User: The target is endoribonuclease YbeY from a Chloroflexota bacterium.
Target sequence: MILIIVQENFRELVADQILTSAAEAVLLECEVQDSPSLLVRITDDEELKSLNLQYRGINKTTDVLSFPTDFTDPDLESRYLGDIVISYSRAEEQAQKRGHFIEAELQLLVVHGVLHLLGYDHGELKEKEEMWSIQSRILGKLGLDIDVEDK
Starting binder, a minibinder of 64 residues: MLETAIEIFNSLSEEQQEEVKRILIKNSPELIELYKKTKDEEIMLFFLFFRIYVVVKLGKKPKV

Predicted structure:
């Protein structure tokens, strides 16, 4: 189940379907079998800055934070992957700089966040190349022609 | 409210903490539905931030 929470200031600017489609595309491409749950929150720079400071020690905003979980409960039919928190304002600025619509940027950030929840990372060159390759394939299947080297 | 909830959570045994995590995750769809009906942002922020604290405390660090 893909849970969506959009801050009220952005509720009319974001269709839940673009977020759920992006998350589902990652789960399909990665052949995830157990139909896991995750949460996507769209919010502002102030909330992202607060979370980034509290959990990463960095007093700056960011575009996306992913909170993966190792939670496996034998009483649940599916596992919970974690939470993805996205700044609408950062996504809007990045979409403008990259020359595409905000919806495409939000889908990029959701794809990136779900890959992190599944255990992908980009700290080392080999990890980065693998994650970028999968990300590019998923974006292509969503109909997006986005250069992902900066994300 | 959030700080008090965190203090109580940290005073629990590891088994009790895992049960709190399970309850928070299991009830997420109902709480989100309640938020959509009431538009109570303060309650939703409490729920979301408490969930994030519990998940990070018992698990992995966040990624960007």
Everything said here about structure and binding is a computer prediction, with no experiment behind it. Take Arg51Tyr first. What does the binder's Arg51 do, and how does the mutant fare?

Model: Arg51, on the binder's third helix, hydrogen-bonds to and leans on the target's Tyr80, and forms a salt bridge with the target's Asp83. With Tyr there, predicted binding is sharply reduced, so the starting design remains the reference. The model finds no reliable placement for the mutant, so there are no new contacts to read. A likely reason is charge: Tyr cannot replace the salt bridge to Asp83.

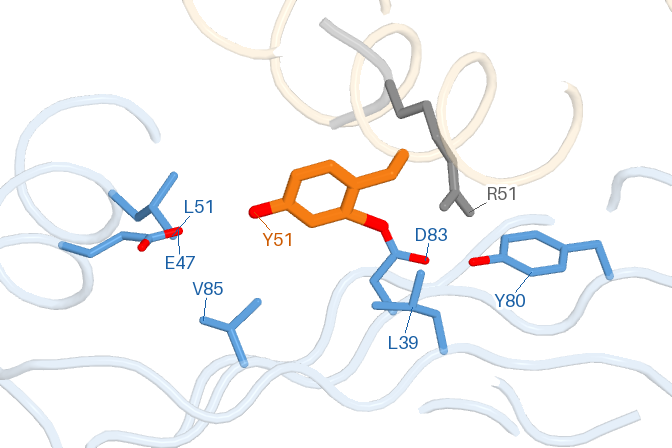
Arg51Tyr beside the target's Tyr80 and Asp83, with the old side chain in gray, the new one in orange and the target's residues in blue. The close-ups each come from a single predicted structure, whose polar contacts are dashed; the text goes by what most predictions agree on, which may be fewer bonds.

User: What about Ser28Asn, on the second helix?

Model: Ser28 does little in the reference, only grazing the target's Leu3. Even so, predicted binding is sharply reduced by the replacement, and the reference stands. The mutant has no dependable modelled position. Asn is bulkier than Ser and still polar, which may suit a place near Leu3 poorly, but so slight a contact does not really explain so large a drop.

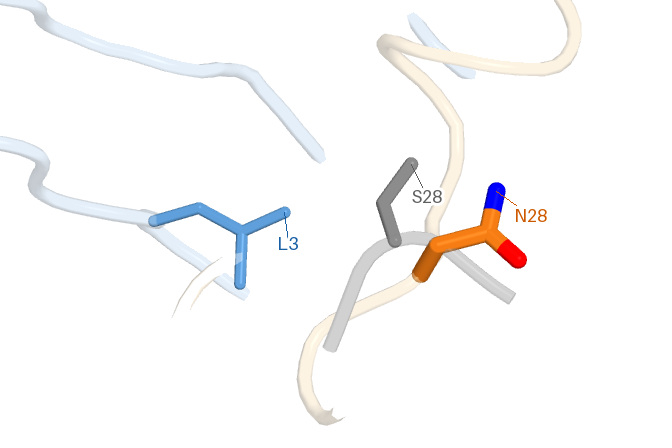
Ser28Asn near the target's Leu3, with the mutant laid onto the reference's pose.

User: Next, Pro62Arg. What does that proline touch?

Model: Pro62 lies in the loop near the binder's C-terminal end and rests against three target residues: Tyr55, Arg56 and Phe67. Replacing it with Arg leaves predicted binding sharply reduced, and the reference is unchanged. The model cannot place this mutant with confidence. The probable cause is the exchange of a compact nonpolar residue for a long, positively charged one, close to the target's own Arg56.

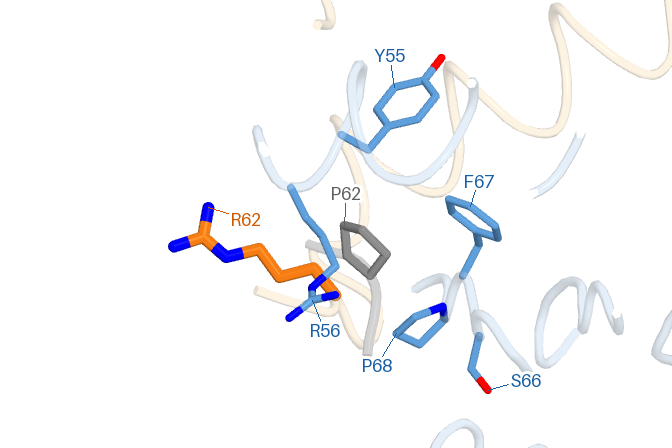
Pro62Arg near the target's Tyr55, Arg56 and Phe67, with the mutant laid onto the reference's pose.

User: Would a small, uncharged residue behave differently there, as in Pro62Ser?

Model: The starting contacts are the same: Pro62 against the target's Tyr55, Arg56 and Phe67. The outcome is the same too, with predicted binding sharply reduced and the reference kept. Again no trustworthy placement emerges. Arg is large and charged while Ser is small and neutral, so neither size nor charge alone covers both results. What both lack is proline's nonpolar ring, and losing that surface is the simplest inference.

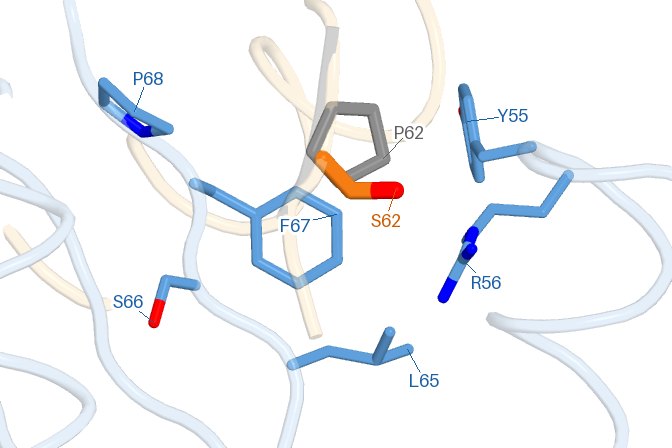
Pro62Ser near the target's Tyr55, Arg56 and Phe67.

User: Now Tyr35Leu, on the second helix. Does Tyr35 have much contact to lose?

Model: Very little: it brushes the target's Ile5, Val6 and Glu8. Yet the computed result is a sharp drop, with predicted binding far below the reference, which carries on as before. The mutant's position is too uncertain to interpret. Leu is nonpolar but lacks the aromatic ring and hydroxyl of Tyr, and one of these may matter. The light contacts do not show which.

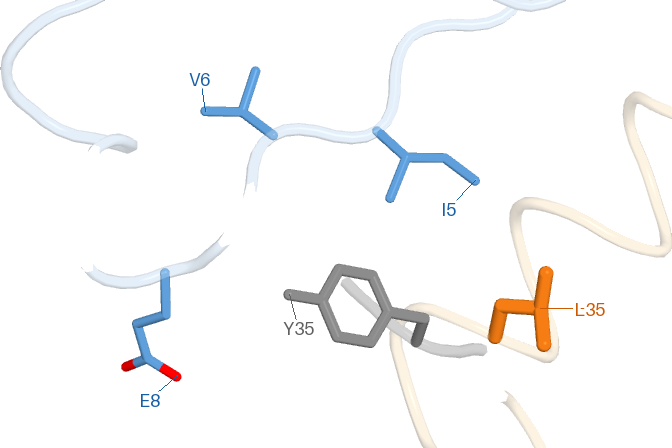
Tyr35Leu near the target's Ile5, Val6 and Glu8, with the mutant laid onto the reference's pose.

User: Val64 is the binder's last residue. What does Val64His do?

Model: In the reference, Val64's side chain rests on the target's Arg56, while its backbone hydrogen-bonds to the target's His112, His116 and His122. Predicted binding is essentially unchanged with His, and the mutant is not carried forward. His64 still touches Arg56, adds contact with Thr62, and hydrogen-bonds to Thr62 and Asp63. The backbone bonds to His116 and His122 remain, but the one to His112 goes. Gains and losses may simply balance.

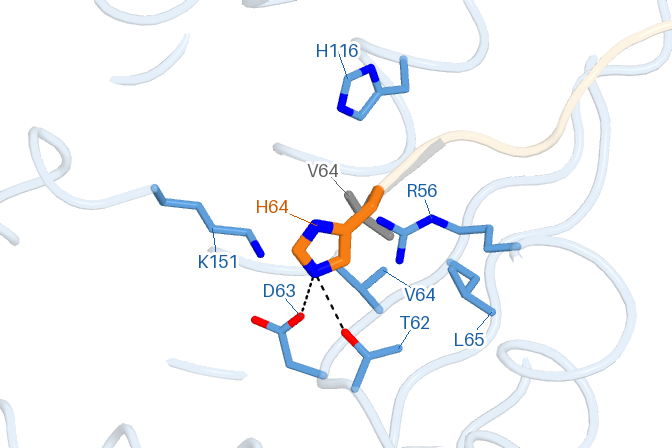
Val64His near the target's Arg56, Thr62, Asp63 and His116.

User: And Tyr53Leu, on the third helix?

Model: Tyr53 contributes through its backbone, which hydrogen-bonds to the target's Tyr55. Predicted binding is reduced by the replacement, though not drastically, so the reference stays. Leu53 keeps the backbone bond and even adds side-chain contact with Tyr55. Elsewhere, the binder's Lys21 loses its hydrogen bond to the target's Thr69, Ile52 its contact with Leu51, and Lys60 its contact with Pro68. Those scattered losses may outweigh the local gain.

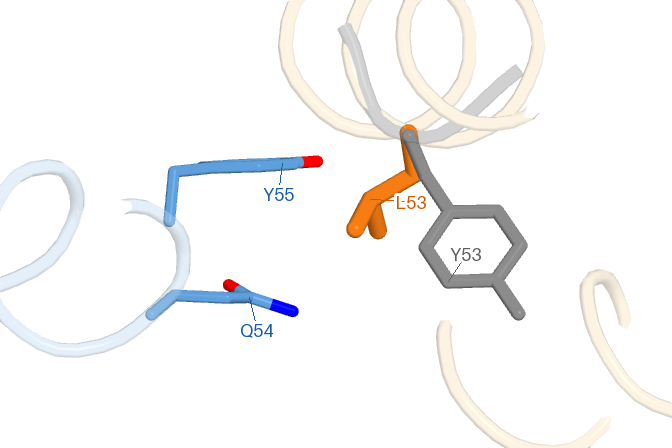
Tyr53Leu beside the target's Gln54 and Tyr55.

User: Ile52 is next door. What happens with Ile52Gln?

Model: Ile52 rests against the target's Leu51, Tyr55 and Phe67, a largely nonpolar set. With Gln, predicted binding is greatly improved, and this mutant becomes the reference. Gln52 itself keeps only the Phe67 contact, so the gain does not come from more contact at this position. The whole binder settles slightly differently: its Ile25 now meets the target's Thr69, Ser28 meets Tyr80, and Pro29 meets Ser37, while Lys21 and Arg22 let go of Phe71. That shift may help, but the contacts do not account for the size of the improvement.

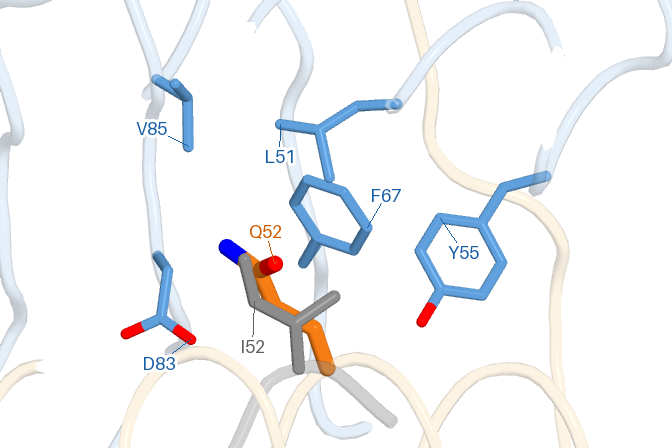
Ile52Gln near the target's Leu51, Tyr55 and Phe67.

User: With Gln52 in place, consider Leu48Arg. What is Leu48 touching now?

Model: Leu48, on the third helix, rests against the target's Leu39 and Asp83. Arg in its place leaves predicted binding sharply reduced, so the Gln52 design remains the reference. Arg48 makes no lasting contact with the target, even with the acidic Asp83 close by. The binder's Ile25 also loses Thr69, and Pro29 loses Ser37 and Tyr80. Most likely, a long charged side chain cannot stand in for Leu against the nonpolar Leu39.

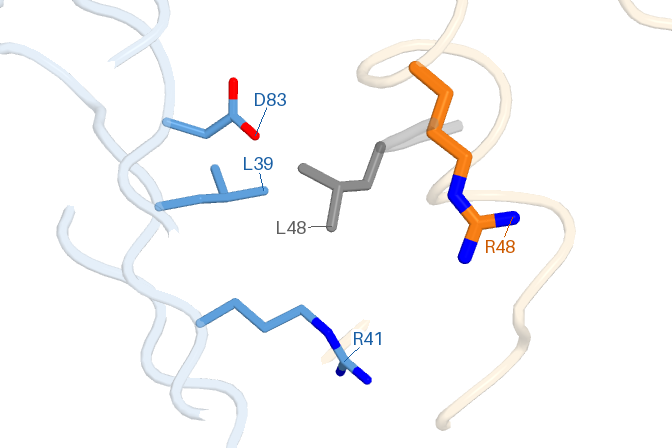
Leu48Arg near the target's Leu39, Arg41 and Asp83.

User: Back to the end of the chain, this time with an aromatic: Val64Tyr?

Model: Val64 still sits on the target's Arg56, with backbone hydrogen bonds to His112, His116 and His122. Predicted binding is sharply reduced with Tyr, and the reference is kept. Oddly, Tyr64 retains every one of those contacts. Some change farther away: the binder's Tyr35 and Met44 lose the target's Leu3, and Leu45 loses Arg41, while Arg22 gains a salt bridge with Asp73. Tyr's bulk may be the problem, but the contacts at position 64 do not explain the result.

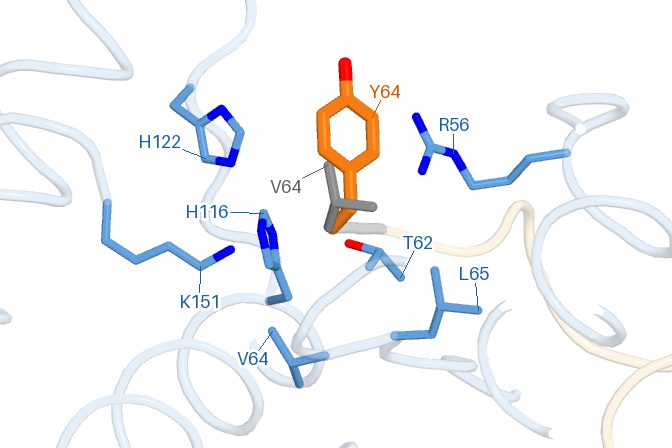
Val64Tyr near the target's Arg56, Thr62, His116 and His122.

User: Lys21 lost its contacts when the binder shifted. What about Lys21Tyr?

Model: Yes, Lys21, on the second helix, has no lasting target contact in the current reference. Predicted binding is improved by Tyr, a plain gain, and the design with Gln52 and Tyr21 becomes the reference. The Tyr21 side chain hydrogen-bonds to both the side chain and the backbone of the target's Asp70, and rests on Leu76. The binder's Arg22 and Ile25 also reach Leu76, and Ile25's backbone bonds to Ser78. Tyr probably suits the spot because it offers both a hydroxyl for Asp70 and an aromatic ring for Leu76.

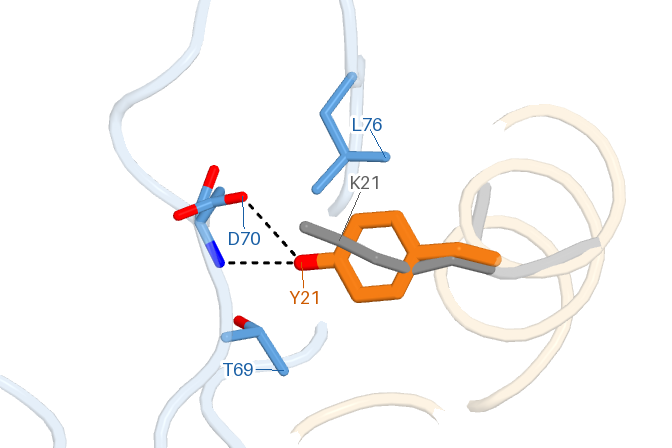
Lys21Tyr near the target's Thr69, Asp70 and Leu76.

User: Position 51 again, on this new reference: Arg51Met?

Model: Arg51 still hydrogen-bonds to and leans on the target's Tyr80, and pairs with Asp83. Met leaves predicted binding reduced, and the reference does not change. Met51 keeps its contact with Tyr80 but loses the hydrogen bond and the salt bridge. Like Tyr before it, Met carries no positive charge for Asp83, which is the likeliest reason. Some neighbors move too: Ile25's backbone bond to Ser78 disappears, as do Pro29's contacts with Ser37 and Tyr80.

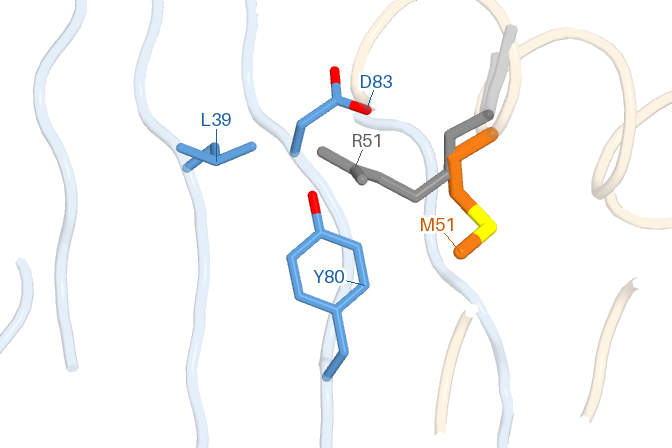
Arg51Met near the target's Leu39, Tyr80 and Asp83.

User: How about a charge reversal, Glu33Lys?

Model: Glu33, on the second helix, only skims the target's Met1. Predicted binding is about the same after the replacement, so the mutant is not adopted. Lys33 rests more firmly on Met1, while the binder's Arg22 and Ile25 swap Leu76 for Phe71, and Ile25's backbone bond to Ser78 is lost. This position seems to lie at the margin of the interface, where the sign of the charge matters little.

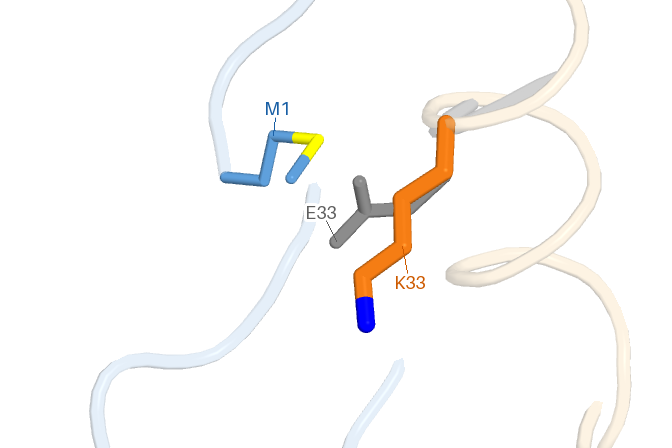
Glu33Lys near the target's Met1.

User: Ile6 is on the first helix. Does Ile6Lys matter to the target at all?

Model: Ile6 has no lasting contact with the target. Predicted binding is nevertheless sharply reduced, and the reference holds. Lys6 merely grazes the target's Gln54, while Tyr21 loses its bond to the backbone of Asp70 and Ile25 loses Thr69 and its bond to Ser78. Perhaps Ile6 helps hold the binder's own helices together, a role a charged residue would fill badly. The target contacts cannot confirm that.

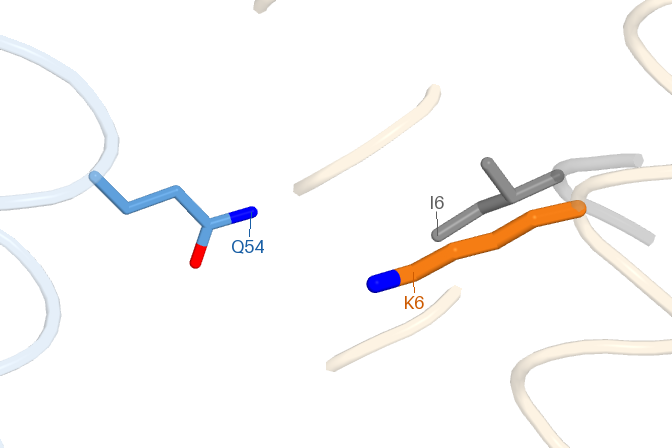
Ile6Lys near the target's Gln54.

User: Then Ile25 itself. What does Ile25Ala change?

Model: Ile25, on the second helix, rests on the target's Thr69 and Leu76, and its backbone hydrogen-bonds to Ser78. Trimming it to Ala leaves predicted binding sharply reduced; the reference stays. Ala25 only just reaches Leu76 and Ser78, and the binder shifts, with Arg22 losing Leu76 and Pro29 losing Ser37 and Tyr80. Ala is probably too small to fill the space Ile occupies.

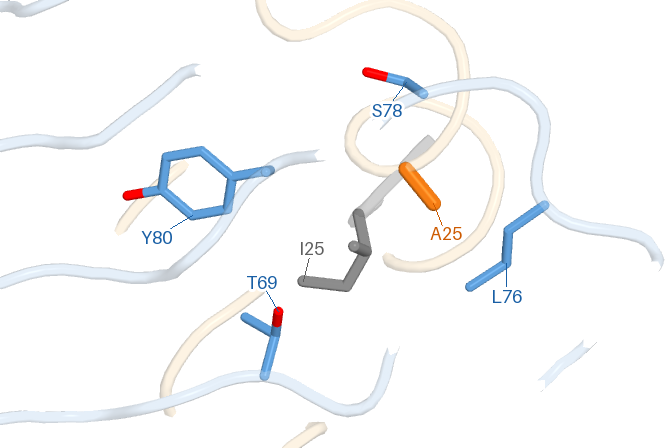
Ile25Ala near the target's Thr69, Leu76, Ser78 and Tyr80.

User: Met44Ile swaps one nonpolar residue for another. What does Met44 touch?

Model: From the third helix, Met44 rests on the target's Leu3, Ile5 and Leu39. Predicted binding stays level with Ile, and the reference is retained. Ile44 keeps Leu3 and Leu39 but gives up Ile5, which the binder's Tyr35 picks up. Ile25 loses Leu76 and its bond to Ser78. The likely reason for so little change is that both side chains are nonpolar and of similar size.

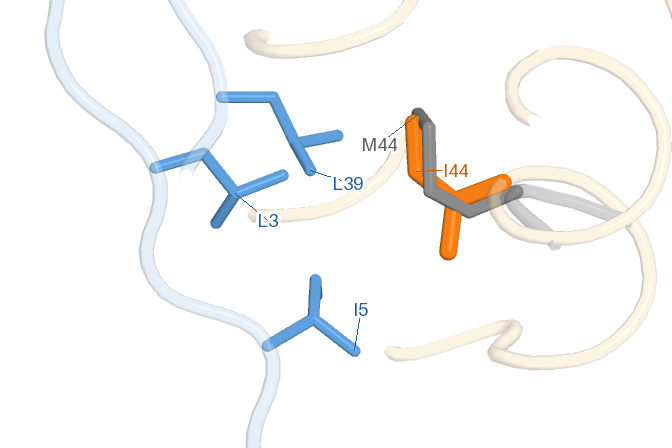
Met44Ile near the target's Leu3, Ile5 and Leu39.

User: Leu45 is beside it. How does Leu45Lys do?

Model: Leu45 rests on the target's Arg41. Predicted binding is sharply reduced by Lys, so the reference is unchanged. Lys45 makes only passing contact with the target's Gln7, Arg41 and Glu47. On the second helix, Ile25 loses Thr69 and Ser78, and Pro29 loses Ser37. Placing a positive charge near Arg41 is a plausible cause, with Glu47 apparently too loosely engaged to compensate.

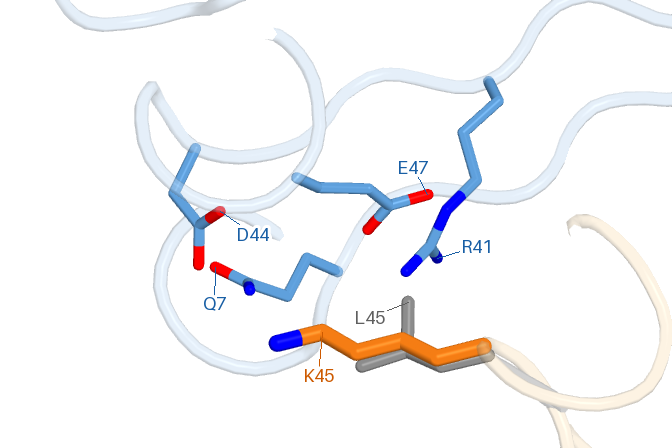
Leu45Lys near the target's Gln7, Arg41 and Glu47, with the old binder laid onto the new pose.

User: Return to position 25 with a polar residue: Ile25Ser?

Model: Ile25 has the same role as before, against the target's Thr69 and Leu76 with a backbone bond to Ser78. Ser leaves predicted binding sharply reduced, and the reference remains. The mutant has no reliable modelled placement. Ala and Ser are both much smaller than Ile, so lost bulk fits both results.

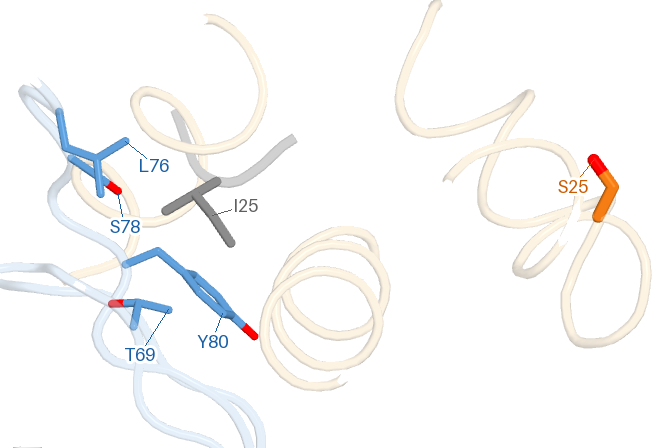
Ile25Ser near the target's Thr69, Leu76 and Ser78, with the mutant laid onto the reference's pose.

User: And Gln52Lys? It is also polar, but charged.

Model: Gln52 rests on the target's Tyr55 and Phe67. With Lys, predicted binding is sharply reduced, and the reference is kept. Lys52 holds on to Phe67 and gains a salt bridge with Asp83, but loses Tyr55. Ile25 also gives up Leu76 and its bond to Ser78. Asp83 already has a partner in the binder's Arg51, so a second positive charge may add little there while suiting the aromatic surroundings less well than neutral Gln.

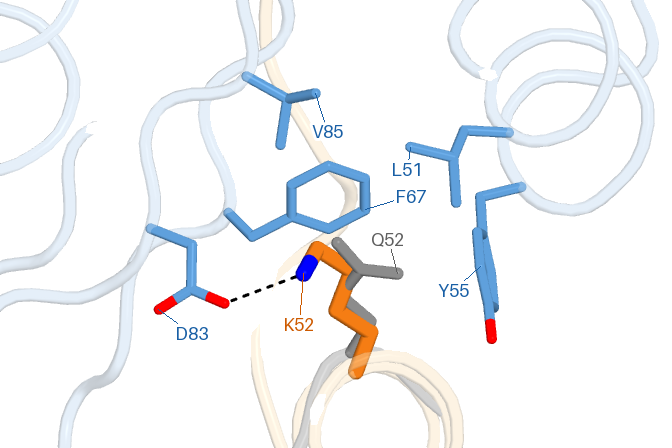
Gln52Lys near the target's Tyr55, Phe67 and Asp83.

User: Which design comes out best overall, and what does this target want from a binder?

Model: The best is the starting design with Ile52Gln + Lys21Tyr, and its predicted binding is greatly improved over the start.
Final sequence: MLETAIEIFNSLSEEQQEEVYRILIKNSPELIELYKKTKDEEIMLFFLFFRQYVVVKLGKKPKV

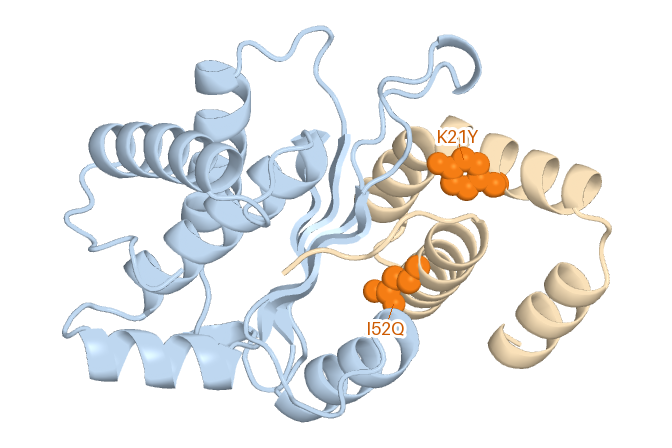
The whole final complex, with the target in pale blue, the binder in pale orange, and the replaced side chains at positions 21 and 52 as orange spheres.

The predictions favor a binder whose second and third helices carry most of the interface, with the C-terminal loop closing one side. On the third helix, position 51 wants Arg for the target's Tyr80 and Asp83; neither Tyr nor Met replaces it. Positions 44, 45 and 48 want nonpolar side chains: Met or Ile serves at 44, while a positive charge at 45 or 48 is costly. Position 52 favors neutral, polar Gln over both Ile and Lys, though the contacts do not fully say why. Tyr is preferred to Leu at 53.

On the second helix, position 21 favors Tyr, which can meet both Asp70 and Leu76. Position 25 needs the bulk of Ile, since Ala and Ser both fail in the predictions. Ile25's backbone bond to Ser78 looks less decisive, because it also disappears in two mutants whose predicted binding holds steady. Ser28 and Tyr35 are best left alone, even though their contacts looked slight when they were tested. Position 33 accepts either charge.

In the loop, Pro62 should stay against Tyr55, Arg56 and Phe67. The chain's end accepts Val or, in the starting design, His, but not Tyr. Lys60 and Lys63 form modelled salt bridges with the target's Asp70 and Asp121, and Glu41 forms one with Arg11. None of these three was varied, so their importance is untested.

Above all, avoid shrinking Ile25, removing the charge at 51, or adding charge among the nonpolar contacts. Ile6 adds a caution: a residue with no lasting target contact can still matter to predicted binding.